# Side-chain choices in a nanobody against a hydrogenase maturation protease

The starting design is a nanobody (VHH) with no reliably predicted position on its target, a hydrogenase maturation protease from Pseudomonadota. Every structure and binding effect described here is computed, not measured.

Target sequence: MSIDKEATLILGVGNTLLTDEGAGIHALNHLESLYPDTPHLTFLDGGTLSFTLAAYIEECNNLIVFDAAELHQPAGSVSAFVGEEMDEFLGRARRSAHEVALLDLIDIARLTGHMPEHRALIGIQPETIEWGMEPSDVVRAGIDKARDEAVTLIEQWHPSGEERVATVA

Starting design: QWQLVESGGGLVQAGGSLRLSCTASGFPISMRSVGWYRQTAGNEREWVAFILATDLIFYADSVKGRFTISRDNAKNTVYLQMNSLKPEDTAVYYCATLNSPSYNDFSWGQGTPVTVSS

The two are predicted to dock like this:
Amino acid sequence: MSIDKEATLILGVGNTLLTDEGAGIHALNHLESLYPDTPHLTFLDGGTLSFTLAAYIEECNNLIVFDAAELHQPAGSVSAFVGEEMDEFLGRARRSAHEVALLDLIDIARLTGHMPEHRALIGIQPETIEWGMEPSDVVRAGIDKARDEAVTLIEQWHPSGEERVATVA
Amino acid sequence: QWQLVESGGGLVQAGGSLRLSCTASGFPISMRSVGWYRQTAGNEREWVAFILATDLIFYADSVKGRFTISRDNAKNTVYLQMNSLKPEDTAVYYCATLNSPSYNDFSWGQGTPVTVSS
């Protein structure tokens, strides 16, 4: 059984009740609004993650994860960790239950032989984590940057959309 | 040079027990996800149990309740305790680990055969 090369899972991680901790979910929602009726893209709110998500990861060829992450950069900063860079980031930067659970999901995919061919974590540096439905202003700008990074990856990973020129070298 | 060596396989009667060992050399096992797999004649290798770098443990349905995976960091070894063995458990058993967090490569041992007689 072959996996569709276009099959792409967009996974948002976090808790929207805790201000910037919800940044990954907000980025997911912002990205989804750009892709109505796009069957090869699956937009999934992963919440606080569970091992039932392993099946979704196993069924895709391309994986993009949005999460609030400690980047050691100013609040609202965005970094994309592509391929092995994602694996290394999760192995070194485990600070939250979400990052630990995400690494576990990636390891399950590896150990069962169902690792996506392309994968990335797009991390957004939080400013505040407290009760609140709204991200901070500086993280709102980061959410839009994270969305735009994902658009670039989706285009690069689509079979007909590869480009030699990268936005970041 | 990093290596994995399986041991502990053999012939056992149904209902019996065996303990398989997977000893790592050249690197610490404590920060690695390690899996046990088995292969019967004419079939693909299937996962049996694995222990993640975070010590979270999973078992295939066919062995749940009968097999136990564990890690002994002081001995740099992962064990598979196999109890209540059945003839269907007859296979060559392999251990495998991810080479590093940054690599997709498995490192495999050479395998240890297990035969369960009725």

Numbering runs sequentially along each chain rather than following an antibody scheme. Residues belong to the binder unless marked as the target's.

## 1. Pro101 to Asp and Asn104 to Asp

Problem: Neither CDR3 residue has dependable contacts yet. How does changing both to Asp affect binding?

Solution: Predicted binding is about the same, so the starting design stays. Asp101 finds no consistent partner, and Asp104 sits near the like charges of target Glu84 and Asp87.

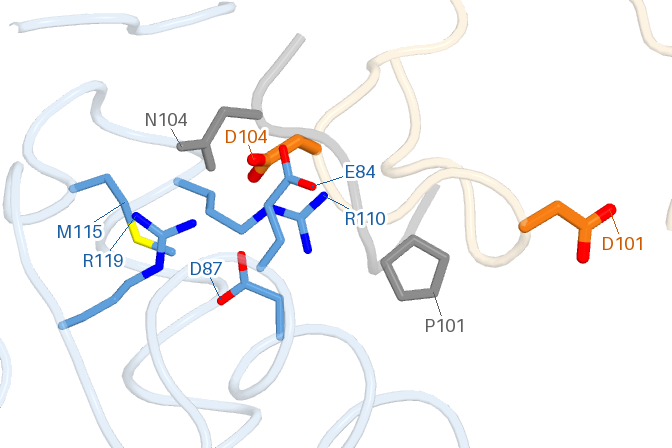
Pro101 to Asp and Asn104 to Asp near target Glu84, Asp87 and Arg110, with old side chains gray, new ones orange and target residues blue. Here and below, any dashes link polar atoms that lie close in one sampled model; the text counts only contacts that most of the models share.

## 2. Ser100 to Tyr

Problem: Ser100, also in CDR3, has no established partner. Could Tyr here weaken the interaction?

Solution: Unlikely; it is predicted to strengthen it, making this the best design so far. Tyr100 rests against target Leu103 and hydrogen-bonds to target Asp107. Its large ring may help seat the loop.

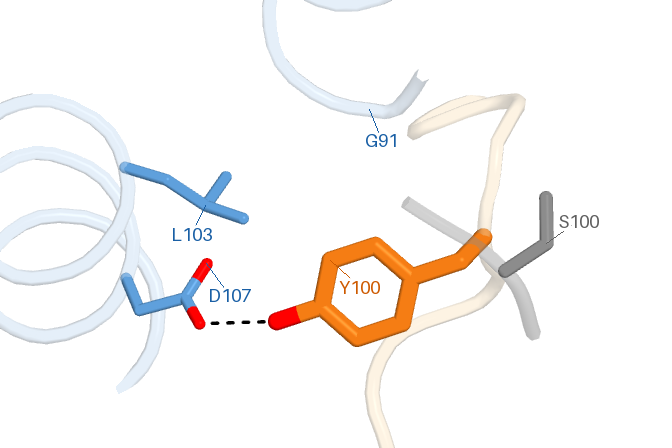
Ser100 to Tyr near target Leu103 and Asp107, with the old binder superimposed on the new pose.

## 3. Leu56 to Tyr

Problem: Leu56 in CDR2 lies against target Phe51. Does a Tyr variant outperform the best design so far?

Solution: Yes, by a wide predicted margin, and Tyr56 is kept alongside Tyr100. It touches the same target residue, so the gain may come from a better fit between two aromatic rings.

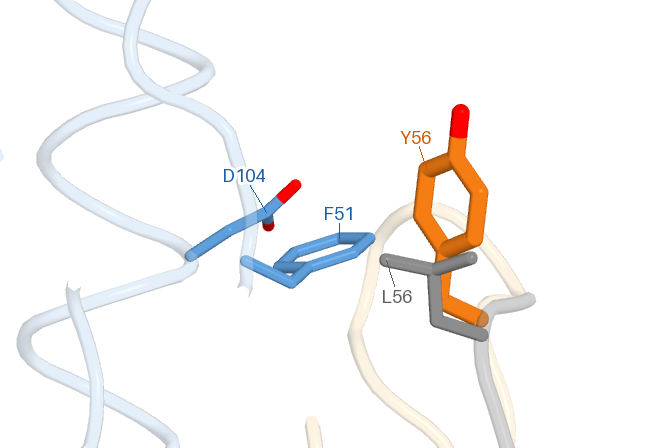
Leu56 to Tyr with target Phe51 and Asp104.

## 4. Leu52 to Tyr

Problem: Leu52 in CDR2 nestles against target Asp104 and Ile108. Is Tyr positive, negative or null for affinity?

Solution: Strongly negative in the prediction, so Leu52 stays. The binder loses its well-defined placement, perhaps because the ring is too bulky here.

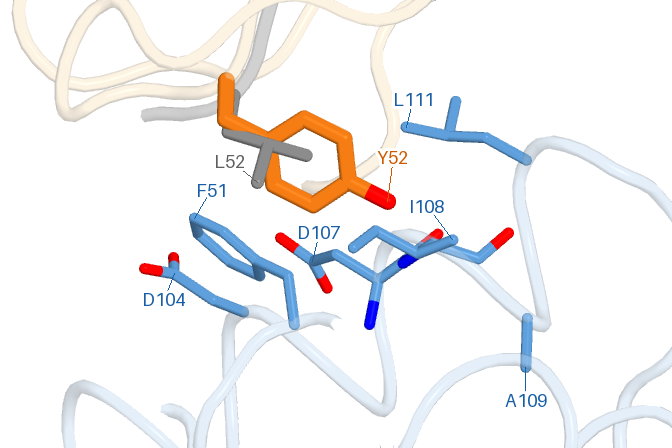
Leu52 to Tyr, overlaid on the earlier pose, near target Asp104 and Ile108.

## 5. Phe106 to Thr

Problem: Phe106 in CDR3 leans on target Arg110 and Leu111. What does Thr do to binding strength?

Solution: Computed binding falls sharply, and Phe106 stays. Thr106 makes no lasting contact, probably being too short and polar to cover this patch. A new contact between Tyr100 and target Gly91 does not compensate.

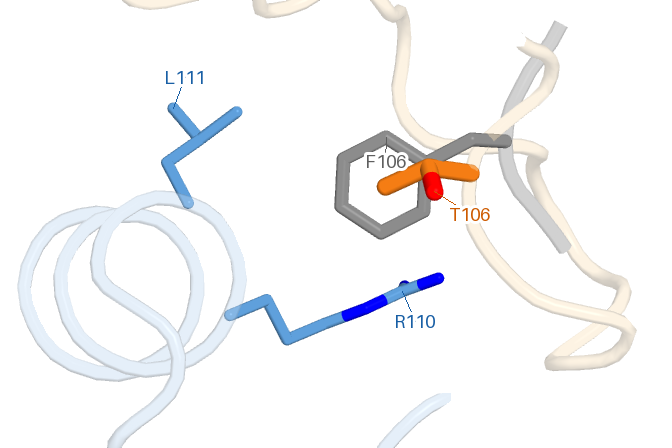
Phe106 to Thr beside target Arg110 and Leu111.

## 6. Thr54 to Ser and Tyr100 to Glu

Problem: Thr54 in CDR2 touches and hydrogen-bonds to target Asp104, while Tyr100 bonds to target Asp107. Could Ser54 and Glu100 together weaken the interaction?

Solution: Yes, weaker binding is predicted, and neither is kept. Ser54 retains the hydrogen bond without the packing, Glu100 has no regular partner, and Asn104 loses its bond to target Glu84. The missing methyl group or the added negative charge near an acidic helix could be responsible.

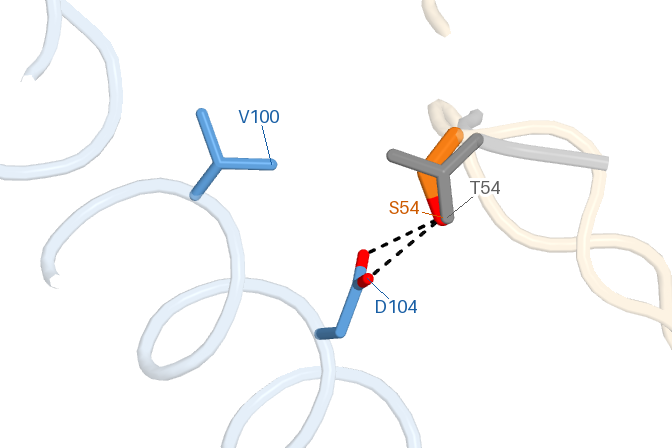
Thr54 to Ser with target Val100 and Asp104.

## 7. Phe58 to Tyr

Problem: Phe58 in CDR2 contacts target Phe51 and Ile108. Does the Tyr variant bind better than the best design so far?

Solution: No, it is predicted to do far worse and is dropped. No dependable pose emerges to explain why, though the rigid ring might force its new hydroxyl into an unsuitable spot.

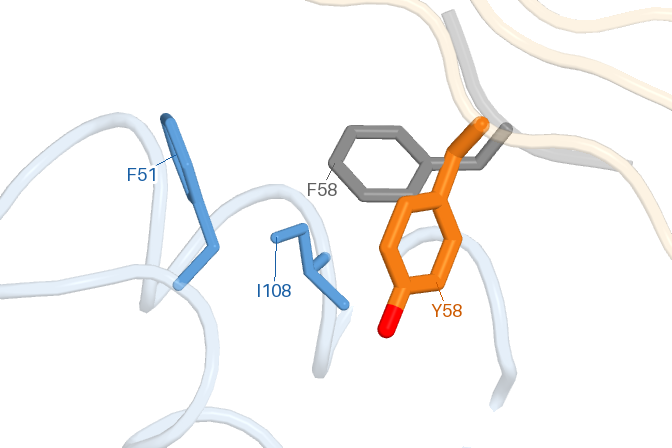
Phe58 to Tyr beside target Phe51 and Ile108.

## 8. Tyr103 to Arg

Problem: Tyr103 in CDR3 touches target Asp87, Leu103 and Arg110, with a backbone hydrogen bond to the last. How does Arg rate for affinity?

Solution: Null, by the prediction, so Tyr103 stays. Arg103 keeps the contacts with target Leu103 and Arg110 and forms a salt bridge with target Asp107. Losses may offset this: Tyr100 and Asn104 give up their hydrogen bonds, and Phe106 leaves target Arg110.

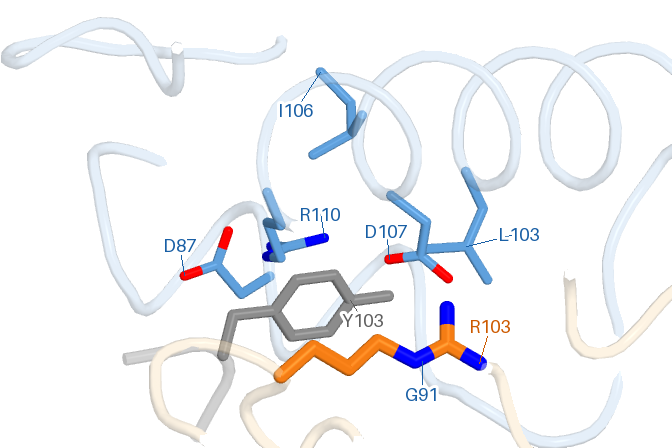
Tyr103 to Arg among target Asp87, Leu103, Asp107 and Arg110.

## 9. Asn104 to Asp

Problem: Asn104 hydrogen-bonds to target Glu84. What is the impact of Asp alone?

Solution: Modelled binding is essentially unaffected, and the substitution is not adopted. Asp104 has no persistent contact. Asn99 gains a backbone hydrogen bond to target Arg110, Tyr103 trades target Asp87 for target Met115, and Phe106 leaves target Leu111. These shifts apparently balance.

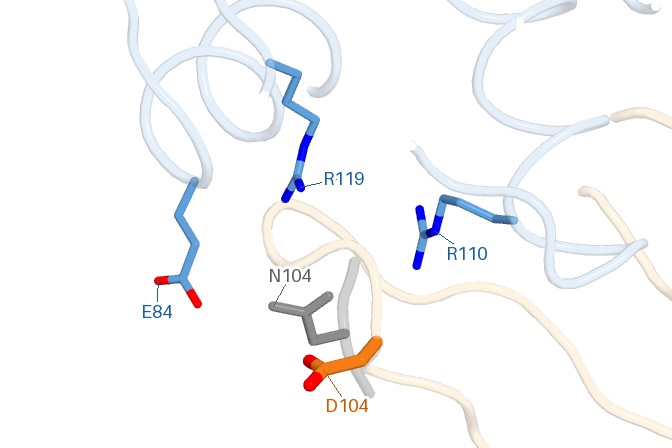
Asn104 to Asp with target Glu84, Arg110 and Arg119.

## 10. Asn104 to Asp and Phe106 to Leu

Problem: Asn104 bonds to target Glu84, and Phe106 covers target Arg110 and Leu111. Could Asp104 with Leu106 weaken the interaction?

Solution: Unlikely; predicted binding stays similar, and neither is carried forward. Asp104 lies near the like-charged target Glu84, and Leu106 only grazes target Leu111. Leu may preserve hydrophobic bulk that Thr lacks, though such slight contact hardly explains the difference.

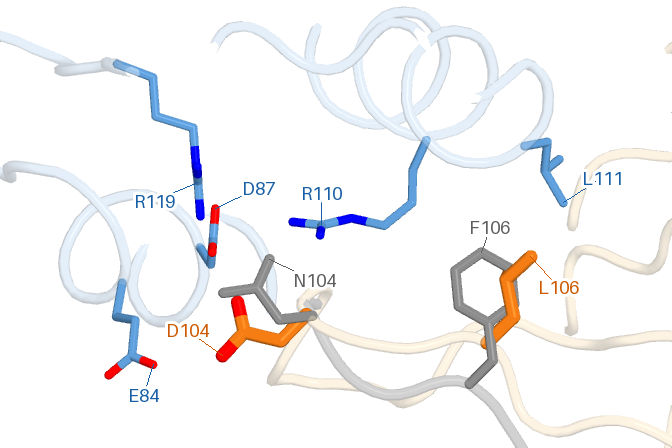
Asn104 to Asp and Phe106 to Leu near target Glu84, Arg110 and Leu111.

## 11. Tyr100 to Phe

Problem: Tyr100 hydrogen-bonds to target Asp107. Does Phe, lacking the hydroxyl, outperform it?

Solution: No, they are predicted to perform alike, so Tyr100 stays. The hydrogen bond appears dispensable. The ring may be what matters, although Phe100 shows no consistent target contact to confirm this.

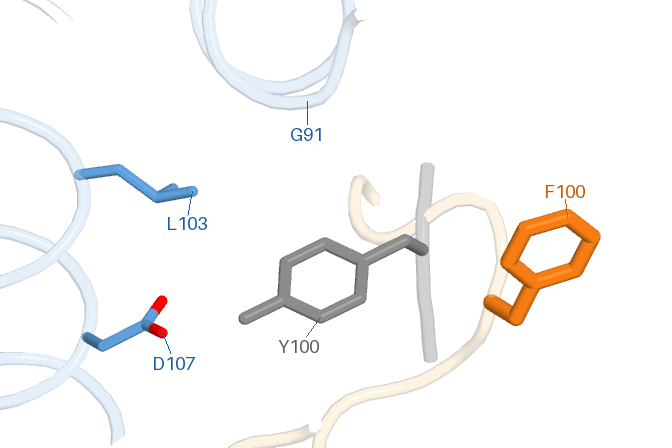
Tyr100 to Phe with target Gly91, Leu103 and Asp107.

## 12. Thr54 to His

Problem: Thr54 both touches and hydrogen-bonds to target Asp104. Is His positive, negative or null for affinity?

Solution: The expected effect is negative, and Thr54 stays. His54 merely brushes target Val100 and Asp104, suggesting that its ring cannot reproduce threonine's close fit. In CDR3, Pro101 gains contact with target Gly91 and Tyr103 shifts from target Asp87 to target Glu84, while Tyr103 and Asn104 lose their hydrogen bonds.

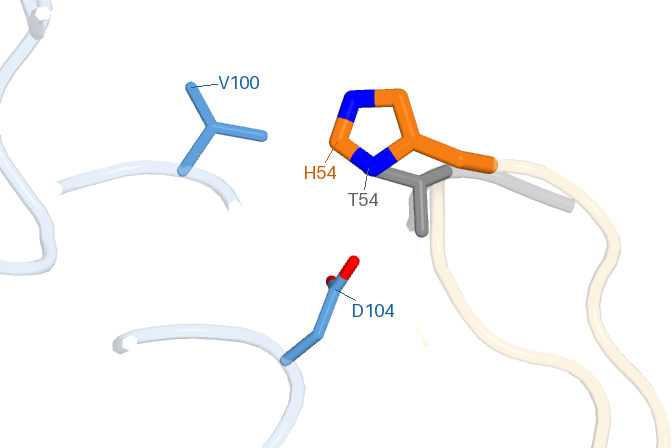
Thr54 to His beside target Val100 and Asp104.

## 13. Phe58 to Tyr and Tyr100 to His

Problem: Phe58 sits against target Phe51 and Ile108, and Tyr100 bonds to target Asp107. How do Tyr58 and His100 together affect binding?

Solution: Predicted binding drops steeply, with no clear placement, and both are discarded. Tyr58 alone does similar damage, so the effect of His100 is unknown.

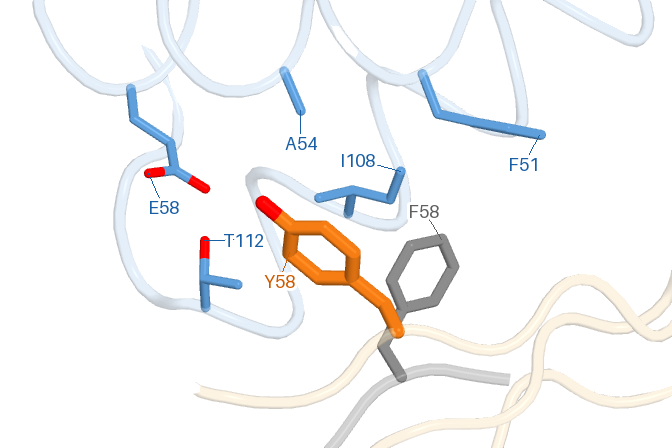
Phe58 to Tyr near target Phe51, Glu58 and Ile108.

## 14. Phe50 to Met and Leu52 to Asn

Problem: In CDR2, Phe50 contacts target Ile108, Leu111 and Thr112, while Leu52 meets target Asp104 and Ile108. Could Met50 and Asn52 weaken the interaction?

Solution: Yes, greatly, according to the prediction, so neither is kept. The pose becomes uncertain. Poorer hydrophobic cover around target Ile108 is a plausible cause, but neither substitution is tested alone.

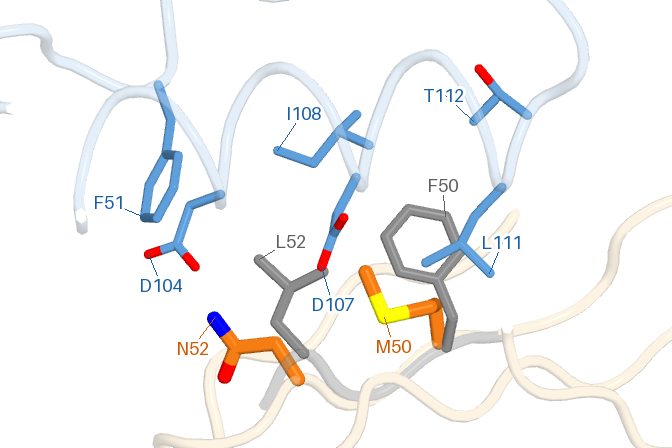
Phe50 to Met and Leu52 to Asn, overlaid on the earlier pose, near target Asp104, Ile108, Leu111 and Thr112.

## 15. Phe58 to Arg and Asn104 to Asp

Problem: Phe58 touches target Phe51 and Ile108, and Asn104 bonds to target Glu84. Does a variant with Arg58 and Asp104 outperform the best design so far?

Solution: Yes, it is predicted to bind better, and both substitutions are kept. Arg58 forms a salt bridge with target Glu58 and Tyr56 now also reaches target Ile108, although Ser33 loses a hydrogen bond to target Asp107. Asp104 has no stable partner, and CDR3 contacts shift as in design 9. Because Asp104 alone is neutral there, Arg58 probably supplies the gain, its long, flexible side chain pairing with a charge that neither Phe nor Tyr can complement.

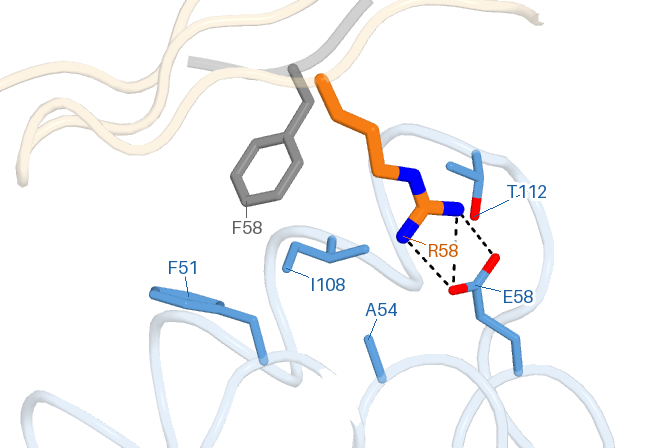
Phe58 to Arg with target Phe51, Glu58 and Ile108.

## What this target wants

Design 15 is the best overall, carrying Leu56 to Tyr, Phe58 to Arg, Ser100 to Tyr and Asn104 to Asp. It is predicted to bind far better than the start, with moderate confidence in its interface.

Final design: QWQLVESGGGLVQAGGSLRLSCTASGFPISMRSVGWYRQTAGNEREWVAFILATDYIRYADSVKGRFTISRDNAKNTVYLQMNSLKPEDTAVYYCATLNYPSYDDFSWGQGTPVTVSS

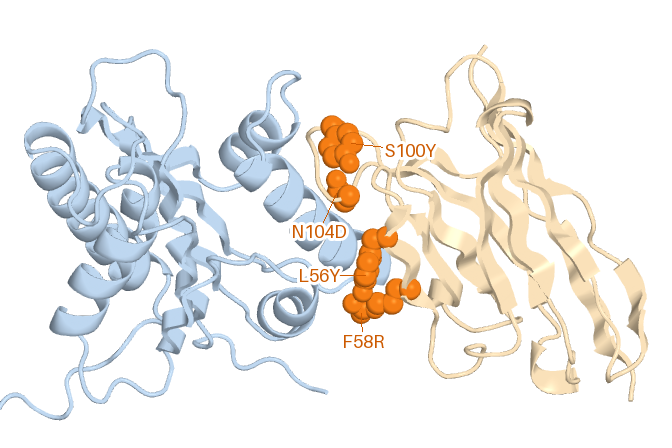
The final complex, with the target pale blue, the binder pale orange and side chains that differ from the start as orange spheres.

The modelled interface centres on the target helix spanning Leu103 to Thr112, which mixes acidic and hydrophobic side chains. Framework Tyr37 and Trp47 meet one end, while Leu98, Asn99, Ser102, Tyr103 and Phe106 gather around target Arg110, several through backbone hydrogen bonds.

In CDR2, the predictions favor hydrophobic Phe50 and Leu52 over target Ile108, compact Thr54 at target Asp104, aromatic Tyr56 against target Phe51, and positive Arg58 facing target Glu58. In CDR3, they favor Tyr or Phe at 100 and a sizeable hydrophobic residue at 106, while tolerating Arg at 103 and either Asn or Asp at 104.

They disfavor Tyr at 52 or 58, His at 54 and Thr at 106, along with the pairings of Met50 with Asn52 and Ser54 with Glu100.